Reshaping a nanobody against a RelE/ParE family toxin

The starting design is a nanobody that rests its CDR1 and CDR3 loops against helices and a strand of its target, a type II toxin-antitoxin system RelE/ParE family toxin from Dyadobacter. All structures here are generated by a model, and the binding effects are predicted from them rather than measured.

Target sequence: MALYNILLLKTAEIELNESYEWYEKQKVGLGNNFIGAISSCLSSIAGNPYKYSKRYGYELRFAPVLVFPFIIAYRAIKDDRVIHIVSIFHTSRNPKKFFS

Starting nanobody: EVQLQASGGGLVQPGGSLRLSCAASGIFLLLESTSWYRQAPGKQREVVATINHRGSTKYQDSVEGRFTISRDMAKNTVYLQMNSLKPEDTAVYFCNAEDRINPDVEYWGQGTQVTVSS

This is the structural model for those sequences.
């Protein structure tokens, strides 16, 4: 049984907090729904880190977030059983790069 | 990594009030719950109040109605407002947080002393 721990790198941490605040400004409670979707995606990654293929030669994998238009970019560090969350970003910023 | 910093303890007379703060560094939004515990001399550490990620709260019977746990998401801080303090509330108070993503991982802050005496 592989138990991977999730660690958000600083960029991802900042992006998560900014996105939470943006959604909460749109409607009270929407930020919490967003965090719920992020948490579910992170748990899914932790349970199956290799589900998504590596892309762009940088050892990065990309998991789409359900309901919300976000993608989580991450690396699985096998020797330490750790997943580094590199970025949590809105698909509208560069949707073509990930769908072409 | 999450680090917790508890503060706000002190000496207060019976019937007085104190507000404890637990500031979290790291990923506050990804915590399942945050709790206040207390430990009086010679006694086991006990949970006093808990707030979960949805904002739902739970209190020990002896403090319900007198203590209020709350959080400020912008400051990554959980508070314990303690009103109508009694000598039996004298203890070291600790904050604790449970990780939402990494099961069985929890974090503890250093304690802050609360003393209620006339």
């Amino acid at each position: 049984m592989a138990l991977y721990n999730i660690l958000l790198l600083k960029t991802a941490e900042i992006e998560l907090n900014e996105s939470y605040e943006w959604y909460e400004k749109q409607k009270v409670g929407l930020g919490n729904n967003f965090i719920g979707a992020i948490s579910s995606c992170l748990s899914s990654i932790a349970g199956n880190p290799y589900k998504y293929s590596k892309r762009y030669g940088y050892e990065l994998r990309f998991a789409p977030v359900l309901v919300f238009p976000f993608i989580i970019a991450y690396r699985a560090i096998k020797d330490d059983r750790v997943i580094h969350i590199v970025s949590i970003f809105h698909t509208s910023r560069n949707p073509k790069k990930f769908f072409s | 990594e999450v680090q917790l910093q508890a503060s706000g303890g002190g000496l207060v007379q019976p019937g007085g009030s104190l507000r404890l703060s637990c500031a979290a560094s790291g990923i506050f939004l990804l915590l399942e719950s945050t709790s206040w515990y207390r430990q009086a001399p010679g006694k086991q550490r006990e949970v006093v109040a808990t707030i979960n990620h949805r904002g739902s709260t739970k209190y020990q019977d002896s403090v319900e109605g007198r203590f209020t746990i709350s959080r400020d998401m912008a400051k990554n801080t959980v508070y314990l407002q303690m009103n109508s303090l009694k000598p039996e509330d004298t203890a070291v108070y600790f904050c604790n947080a449970e990780d939402r993503i990494n099961p069985d991982v929890e974090y503890w802050g250093q304690g802050t002393q609360v003393t209620v005496s006339s």

Numbering runs sequentially along each chain, not by an antibody scheme. In CDR1, I27 lies against target L8 and E13, L29 against target N17, Y20 and I35, and L30 against target L8 and L16. Framework M73 also meets target Y20. In CDR3, I101 sits among target I6, S39 and L42, while N102 touches target N5 and hydrogen-bonds to the backbone of target I6. Each variant is built on the best design so far, the incumbent, and compared with it.

What does G26D do in CDR1?

Prediction: a large loss. G26 only grazes target E13, yet with aspartate the model finds no reliable placement for the nanobody. Glycine's flexibility may matter in this version of the loop, but such a faint contact does not explain the result.

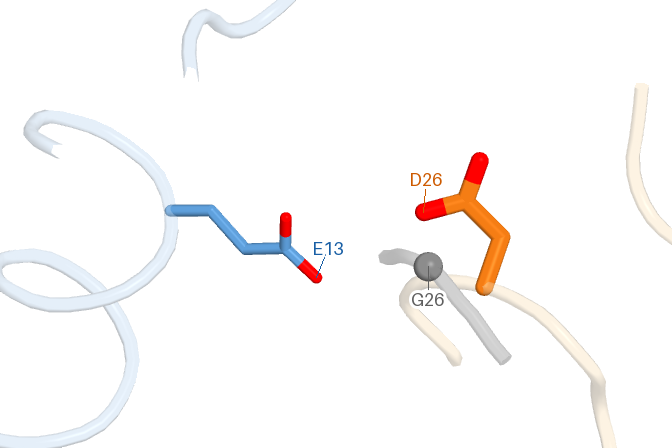
G26D near target E13, with the old side chain gray, the new one orange and target residues blue. Throughout, dashed lines are the polar contacts of just the one model drawn; only those that persist from model to model count as bonds in the text.

What about G26R and L30M in CDR1, with R100L in CDR3?

Prediction: the variant binds more weakly. In the incumbent, G26 skims target E13, L30 nestles against target L8 and L16, and R100 brushes target I35, G36 and S39. The variant's position is uncertain, and any of the three substitutions could be responsible.

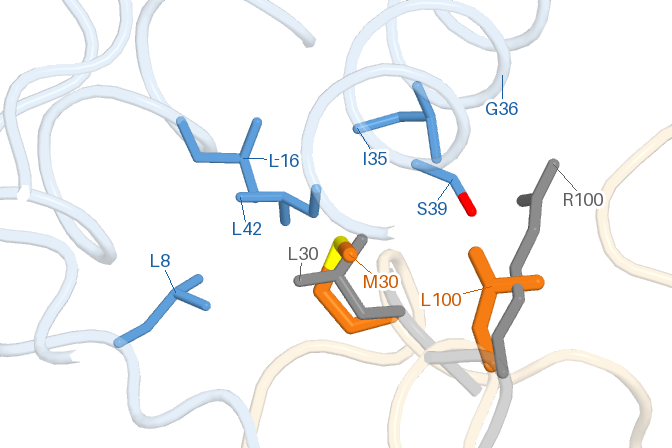
L30M and R100L with target L8, L16, I35, G36, S39 and L42.

How does CDR1 respond to I27R and L29K?

Prediction: binding is improved, and this becomes the incumbent. R27 trades isoleucine's contacts with target L8 and E13 for packing and a hydrogen bond at target I6, bonding to its backbone. K29 keeps leucine's contacts with target Y20 and I35 and hydrogen-bonds to target N17. Both side chains offer a greasy stem with a polar tip, which plausibly suits this mixed surface, though their shares cannot be separated.

Nearby, the G26 backbone now bonds to target E13, and L30 leaves target L8 for S39 and L42. N102 loses its contact with target N5 and its bond to I6.

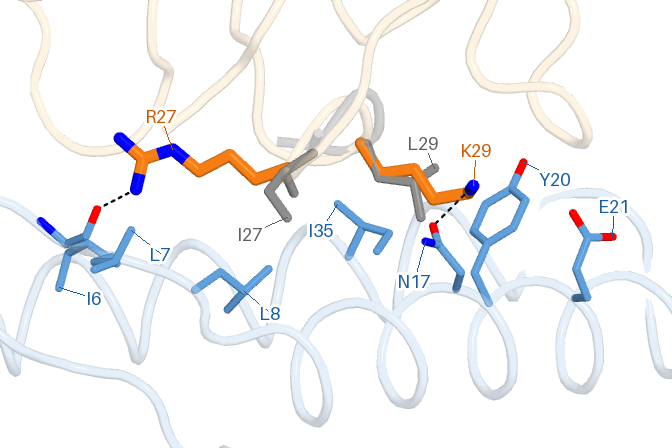
I27R and L29K with target I6, L7, L8, N17, Y20, E21 and I35.

What follows from R54D in CDR2 and I101V in CDR3?

Prediction: binding is essentially unchanged, so the incumbent stays. Position 54 has no lasting target contact with either charge. The smaller V101 reaches the same target I6, S39 and L42 as isoleucine. L30 regains target L8, and N102 recovers target N5 and its bond to I6, while R27 stops packing against target I6.

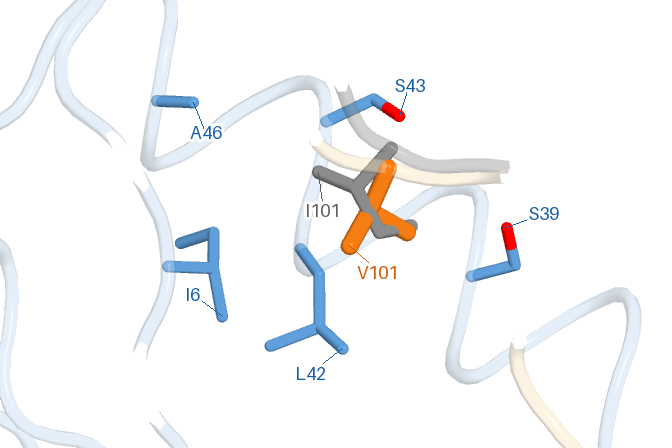
I101V with target I6, S39, L42, S43 and A46.

Does H53F, in CDR2, make a difference?

Prediction: it scores below the incumbent. Neither histidine nor phenylalanine steadily touches the target, so the added hydrophobic ring finds no partner there. R27 loses its packing against target I6, but the contacts do not reveal how position 53 would cause that.

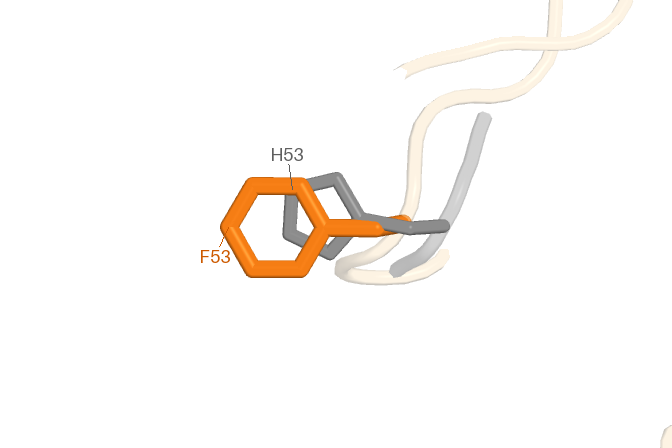
H53F, with no target residue close enough to be drawn.

How do G26T and L30M fare together in CDR1?

Prediction: the variant binds much more weakly. The incumbent's G26 bonds through its backbone to target E13, and L30 fits against target L16, S39 and L42. No dependable arrangement emerges for the variant. Branched threonine may restrict the loop, or unbranched methionine may fill leucine's space poorly.

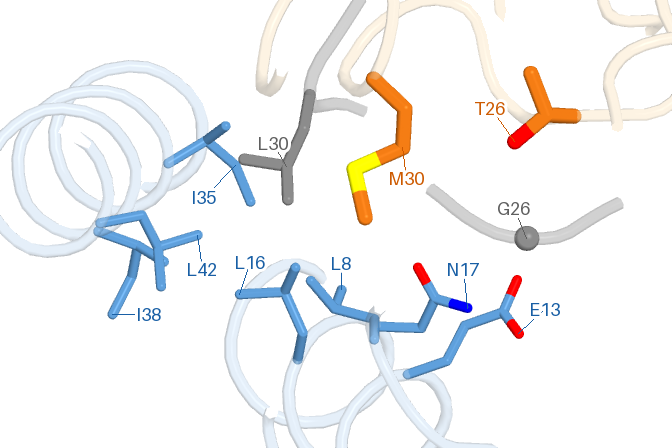
G26T and L30M with target L8, E13, L16, N17, I35, I38 and L42.

What happens with G26K in CDR1, plus I101A and N102R in CDR3?

Prediction: a steep loss, with the complex left unresolved. Alanine removes most of the side chain that meets target I6, S39 and L42, a plausible cost. However, the glycine bonded to target E13 also changes, and a long cation replaces an asparagine that only skirts target L3 through I6.

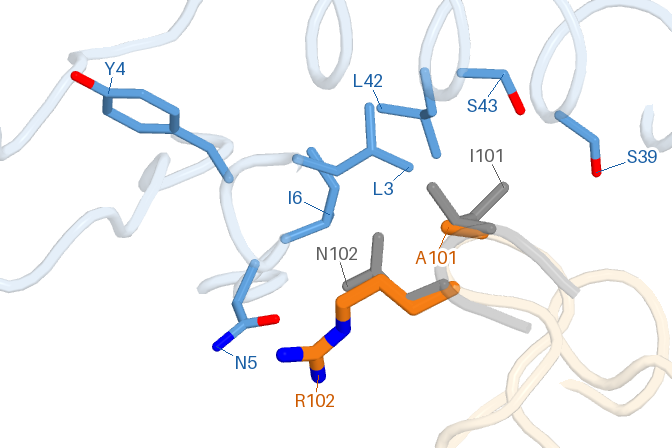
I101A and N102R, laid onto the earlier design's pose, with target L3, Y4, N5, I6, S39, L42 and S43.

Where do R27I in CDR1 and N102F in CDR3 leave the design?

Prediction: it scores far below the incumbent, and the model cannot settle on a placement. Isoleucine lacks the donor groups with which R27 bonds to the backbone of target I6, and phenylalanine brings a bulky ring to the same strand. Losing polar groups there may be costly, but neither substitution is isolated.

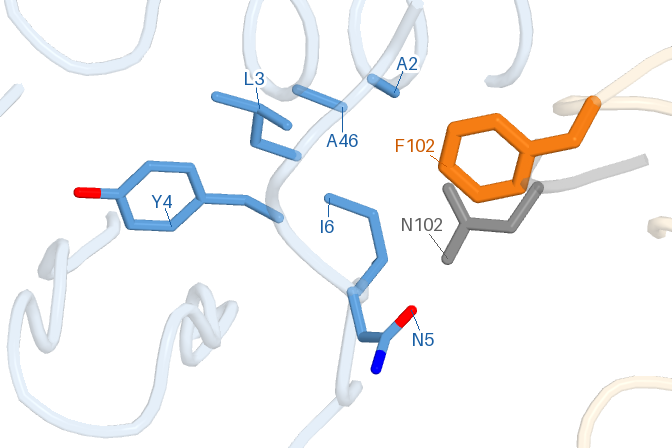
N102F with target A2, L3, Y4, N5, I6 and A46.

What is the effect of G26Y and L30F in CDR1, with N102M in CDR3?

Prediction: binding is greatly reduced. Aromatic rings replace the glycine beside target E13 and the leucine against target L16, S39 and L42, while methionine replaces the amide near the target strand. Crowding is a reasonable guess, but without a trustworthy structure it remains one.

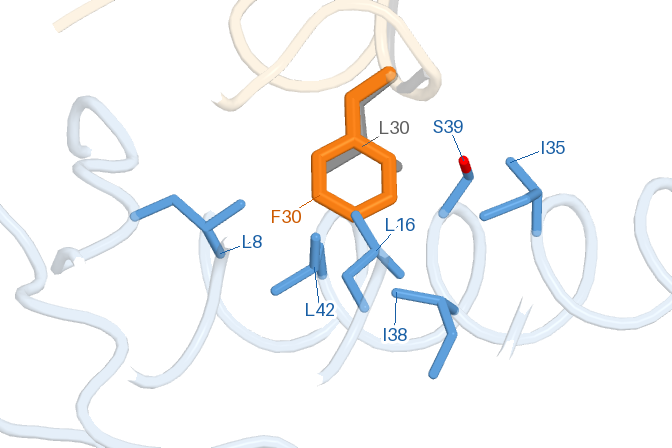
L30F, laid onto the earlier design's pose, with target L8, L16, I35, I38, S39 and L42.

How does T34V in CDR1 combine with I101V and D104G in CDR3?

Prediction: the variant binds more tightly and takes over as incumbent. V101 retains target I6, S39 and L42. L30 returns to target L8, N102 again touches target N5 and bonds to the I6 backbone, and R27 gives up its packing against target I6. Those same shifts accompany I101V with R54D, which brings no predicted gain, so they do not explain this one. Positions 34 and 104 make no steady target contact before or after, but might influence loop shape.

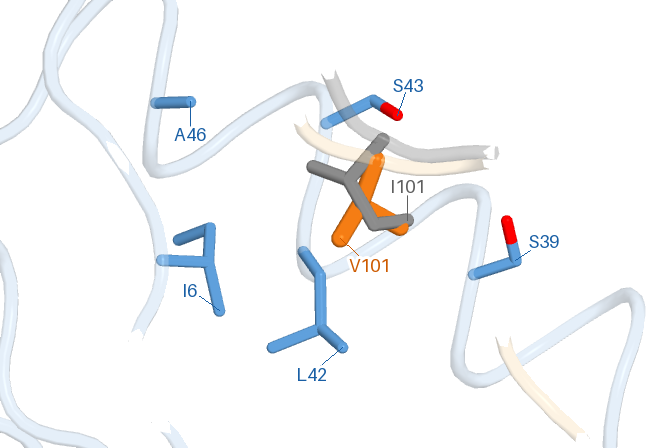
I101V with target I6, S39, L42, S43 and A46.

What does V101L do at that CDR3 position?

Prediction: binding is reduced. Leucine keeps target I6 and L42 but loses S39, and neighboring N102 no longer packs against target I6. Valine and isoleucine both branch at the first side-chain carbon, whereas leucine branches farther out, so this spot appears to select for shape as well as hydrophobicity.

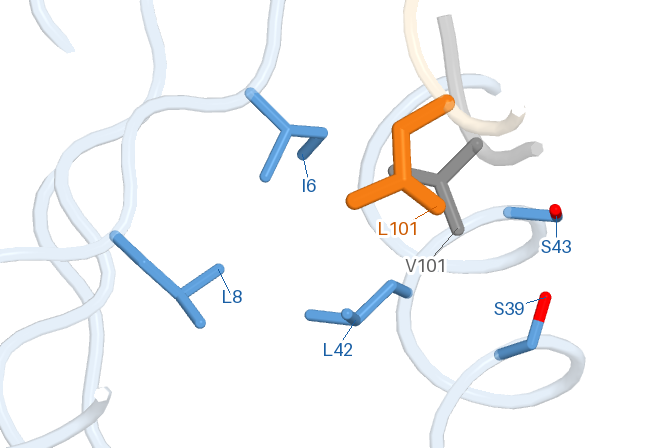
V101L with target I6, L8, S39, L42 and S43.

And L30A, alone in CDR1?

Prediction: a large loss, with no convincing bound arrangement. L30 spans target L8, L16 and L42, a hydrophobic cluster joining the strand and helices. Alanine's methyl group is presumably too short to cover it. As a lone substitution, this is direct evidence that the modelled interface depends on position 30.

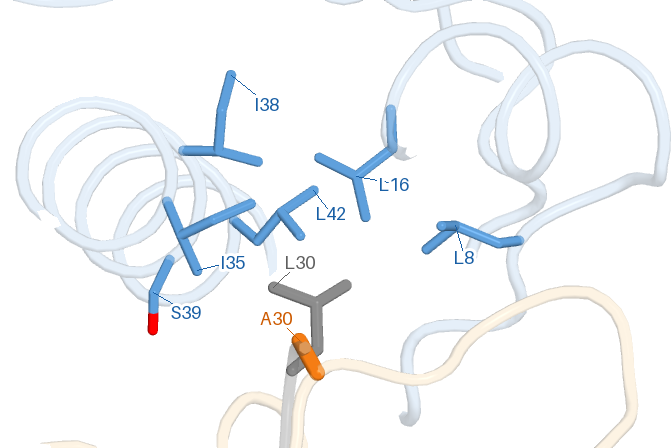
L30A, laid onto the earlier design's pose, with target L8, L16, I35, I38, S39 and L42.

What comes of G26K, K29S and L30V, all in CDR1?

Prediction: the variant scores far below the incumbent and cannot be placed reliably. Serine is probably too short to bond to target N17 while covering Y20 and I35, as K29 does. Valine shortens the reach toward target L8, L16 and L42, and lysine replaces the glycine bonded to target E13. Their separate effects are unknown.

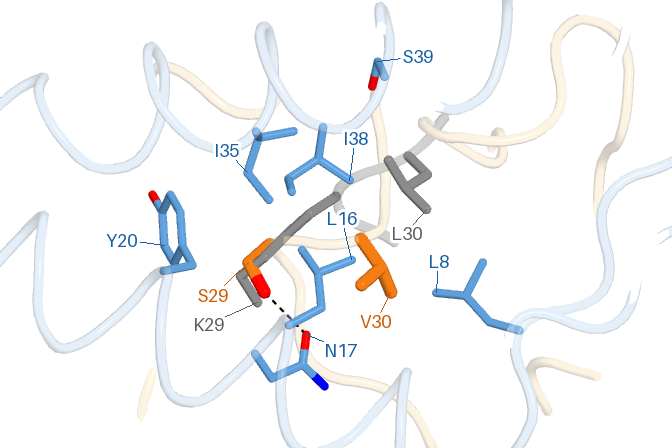
K29S and L30V with target L8, L16, N17, Y20, I35, I38 and S39.

How about K29M in CDR1, with R100T and V101D in CDR3?

Prediction: much weaker binding, and an uncertain placement. Methionine lacks the amine that K29 offers target N17, and threonine shortens R100, which in this incumbent touches and hydrogen-bonds to target S39. Aspartate would put a charge against hydrophobic target I6 and L42. Each is a possible cause.

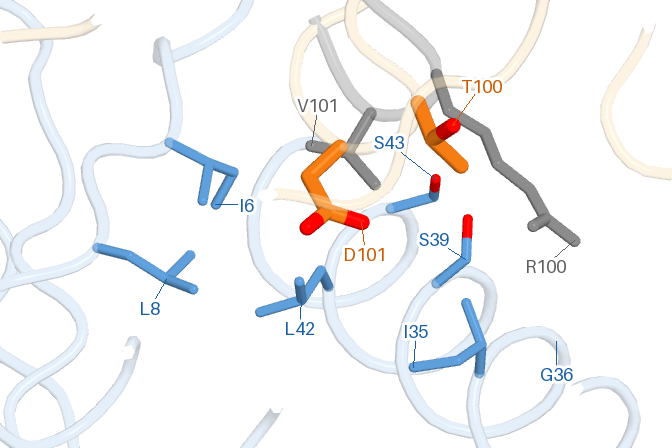
R100T and V101D, laid onto the earlier design's pose, with target I6, L8, I35, G36, S39, L42 and S43.

What does P103K change in CDR3?

Prediction: it scores above the incumbent and replaces it. Neither residue holds a steady contact with the target, so the contacts offer no explanation. Removing proline's ring frees the backbone, which might help neighboring V101 and N102 settle.

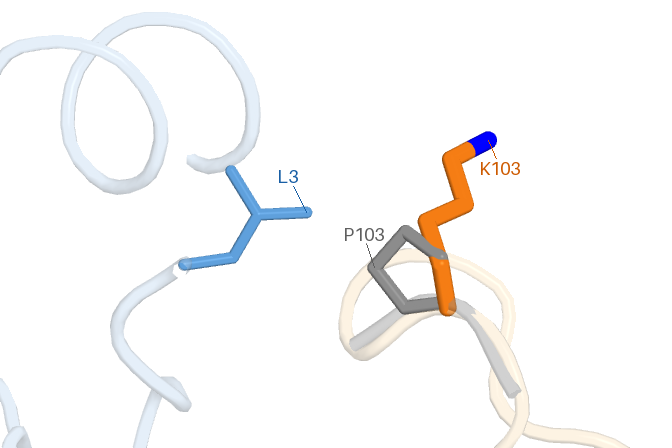
P103K near target L3.

How does G26D fare in CDR1 of the present incumbent?

Prediction: binding is improved, and the substitution is carried forward. G26 by now only grazes target E13, whereas D26 rests against it, and the R27 backbone gains a hydrogen bond to that glutamate. This may outweigh the cost of bringing two acids together. The same substitution gives a large predicted loss in the starting design, so its value evidently depends on the rest of the nanobody.

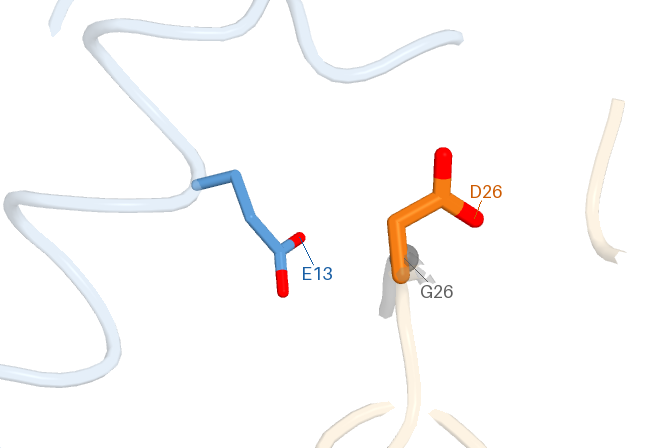
G26D beside target E13.

What results from R27I in CDR1, R54G in CDR2 and N102V in CDR3?

Prediction: a heavy loss, with no well-defined complex. R27 and N102 both hydrogen-bond to the backbone of target I6, and their replacements have nonpolar side chains. That seems a likelier cause than the change at R54, which makes no lasting target contact, though the variant cannot separate them.

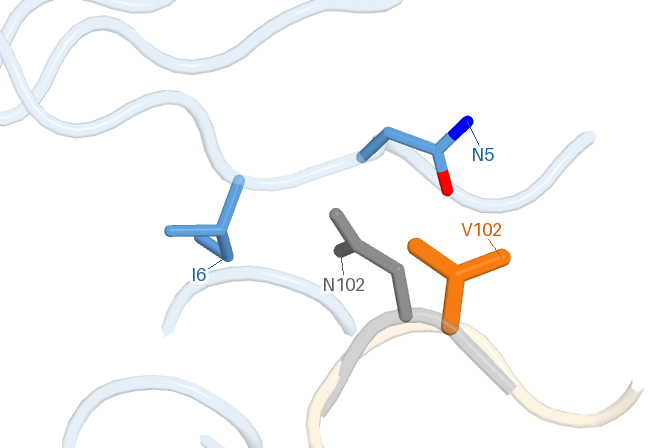
N102V, laid onto the earlier design's pose, with target N5 and I6.

What does N102K do by itself in CDR3?

Prediction: the variant binds far more weakly. Lysine still touches target I6 and bonds to its backbone, but loses target N5, and the nanobody shifts. R27 loses its bonds to target I6 and E13, and K29 its bond to target N17. The nanobody's E1 now touches target L7 and bonds through its backbone to target E13, bringing like charges close. Asparagine's compact size probably lets both loops engage at once.

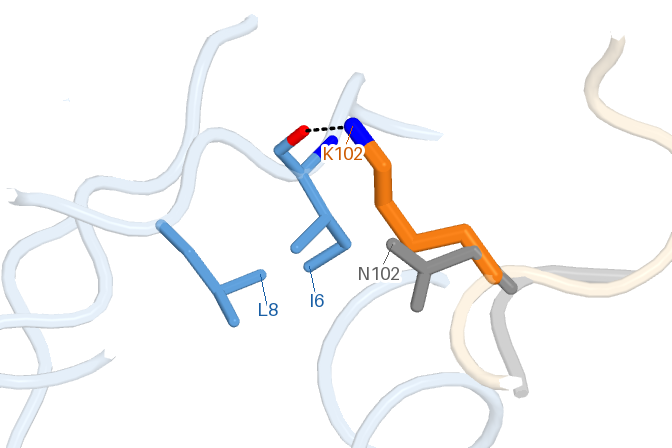
N102K with target I6 and L8, the old binder laid onto the new pose.

The best design overall carries G26D, I27R, L29K, T34V, I101V, P103K and D104G. It is predicted to bind far more tightly than the start, and its modelled interface is confident.

Final nanobody: EVQLQASGGGLVQPGGSLRLSCAASDRFKLLESVSWYRQAPGKQREVVATINHRGSTKYQDSVEGRFTISRDMAKNTVYLQMNSLKPEDTAVYFCNAEDRVNKGVEYWGQGTQVTVSS

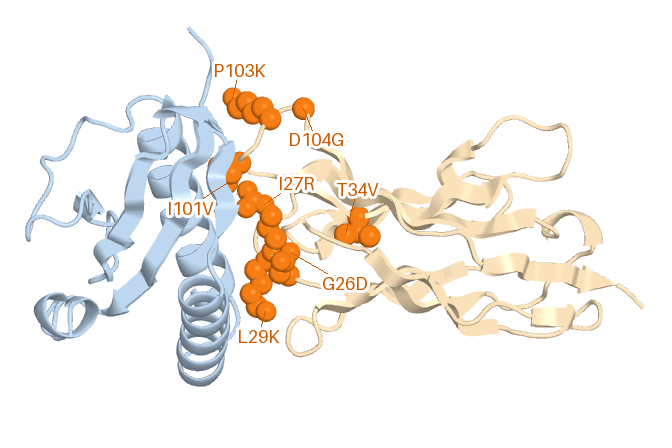
The final complex, target pale blue and nanobody pale orange, with side chains that differ from the start as orange spheres.

For this target, the predictions favor a hydrophobic center with hydrogen bonds around it. Nanobody position 30 wants leucine against target L8, L16 and L42, and position 101 wants valine or isoleucine against target I6, S39 and L42. Arginine at 27 and lysine at 29, favored as a pair, reach the backbone of target I6 and target N17, with the lysine also covering target Y20 and I35. Position 102 suits a compact asparagine along the target strand. R100 at target S39 and M73 at target Y20 complete the interface, though neither is tested alone.

The predictions argue against alanine at 30, leucine at 101, lysine at 102 and phenylalanine at 53, and more tentatively against a charge at 101 or removing the polar groups at 27 and 102. Aspartate at 26, beside target E13, is favored only in the refined background, and lysine at 103 is favored without any steady contact, so each substitution is best judged within the design that will carry it.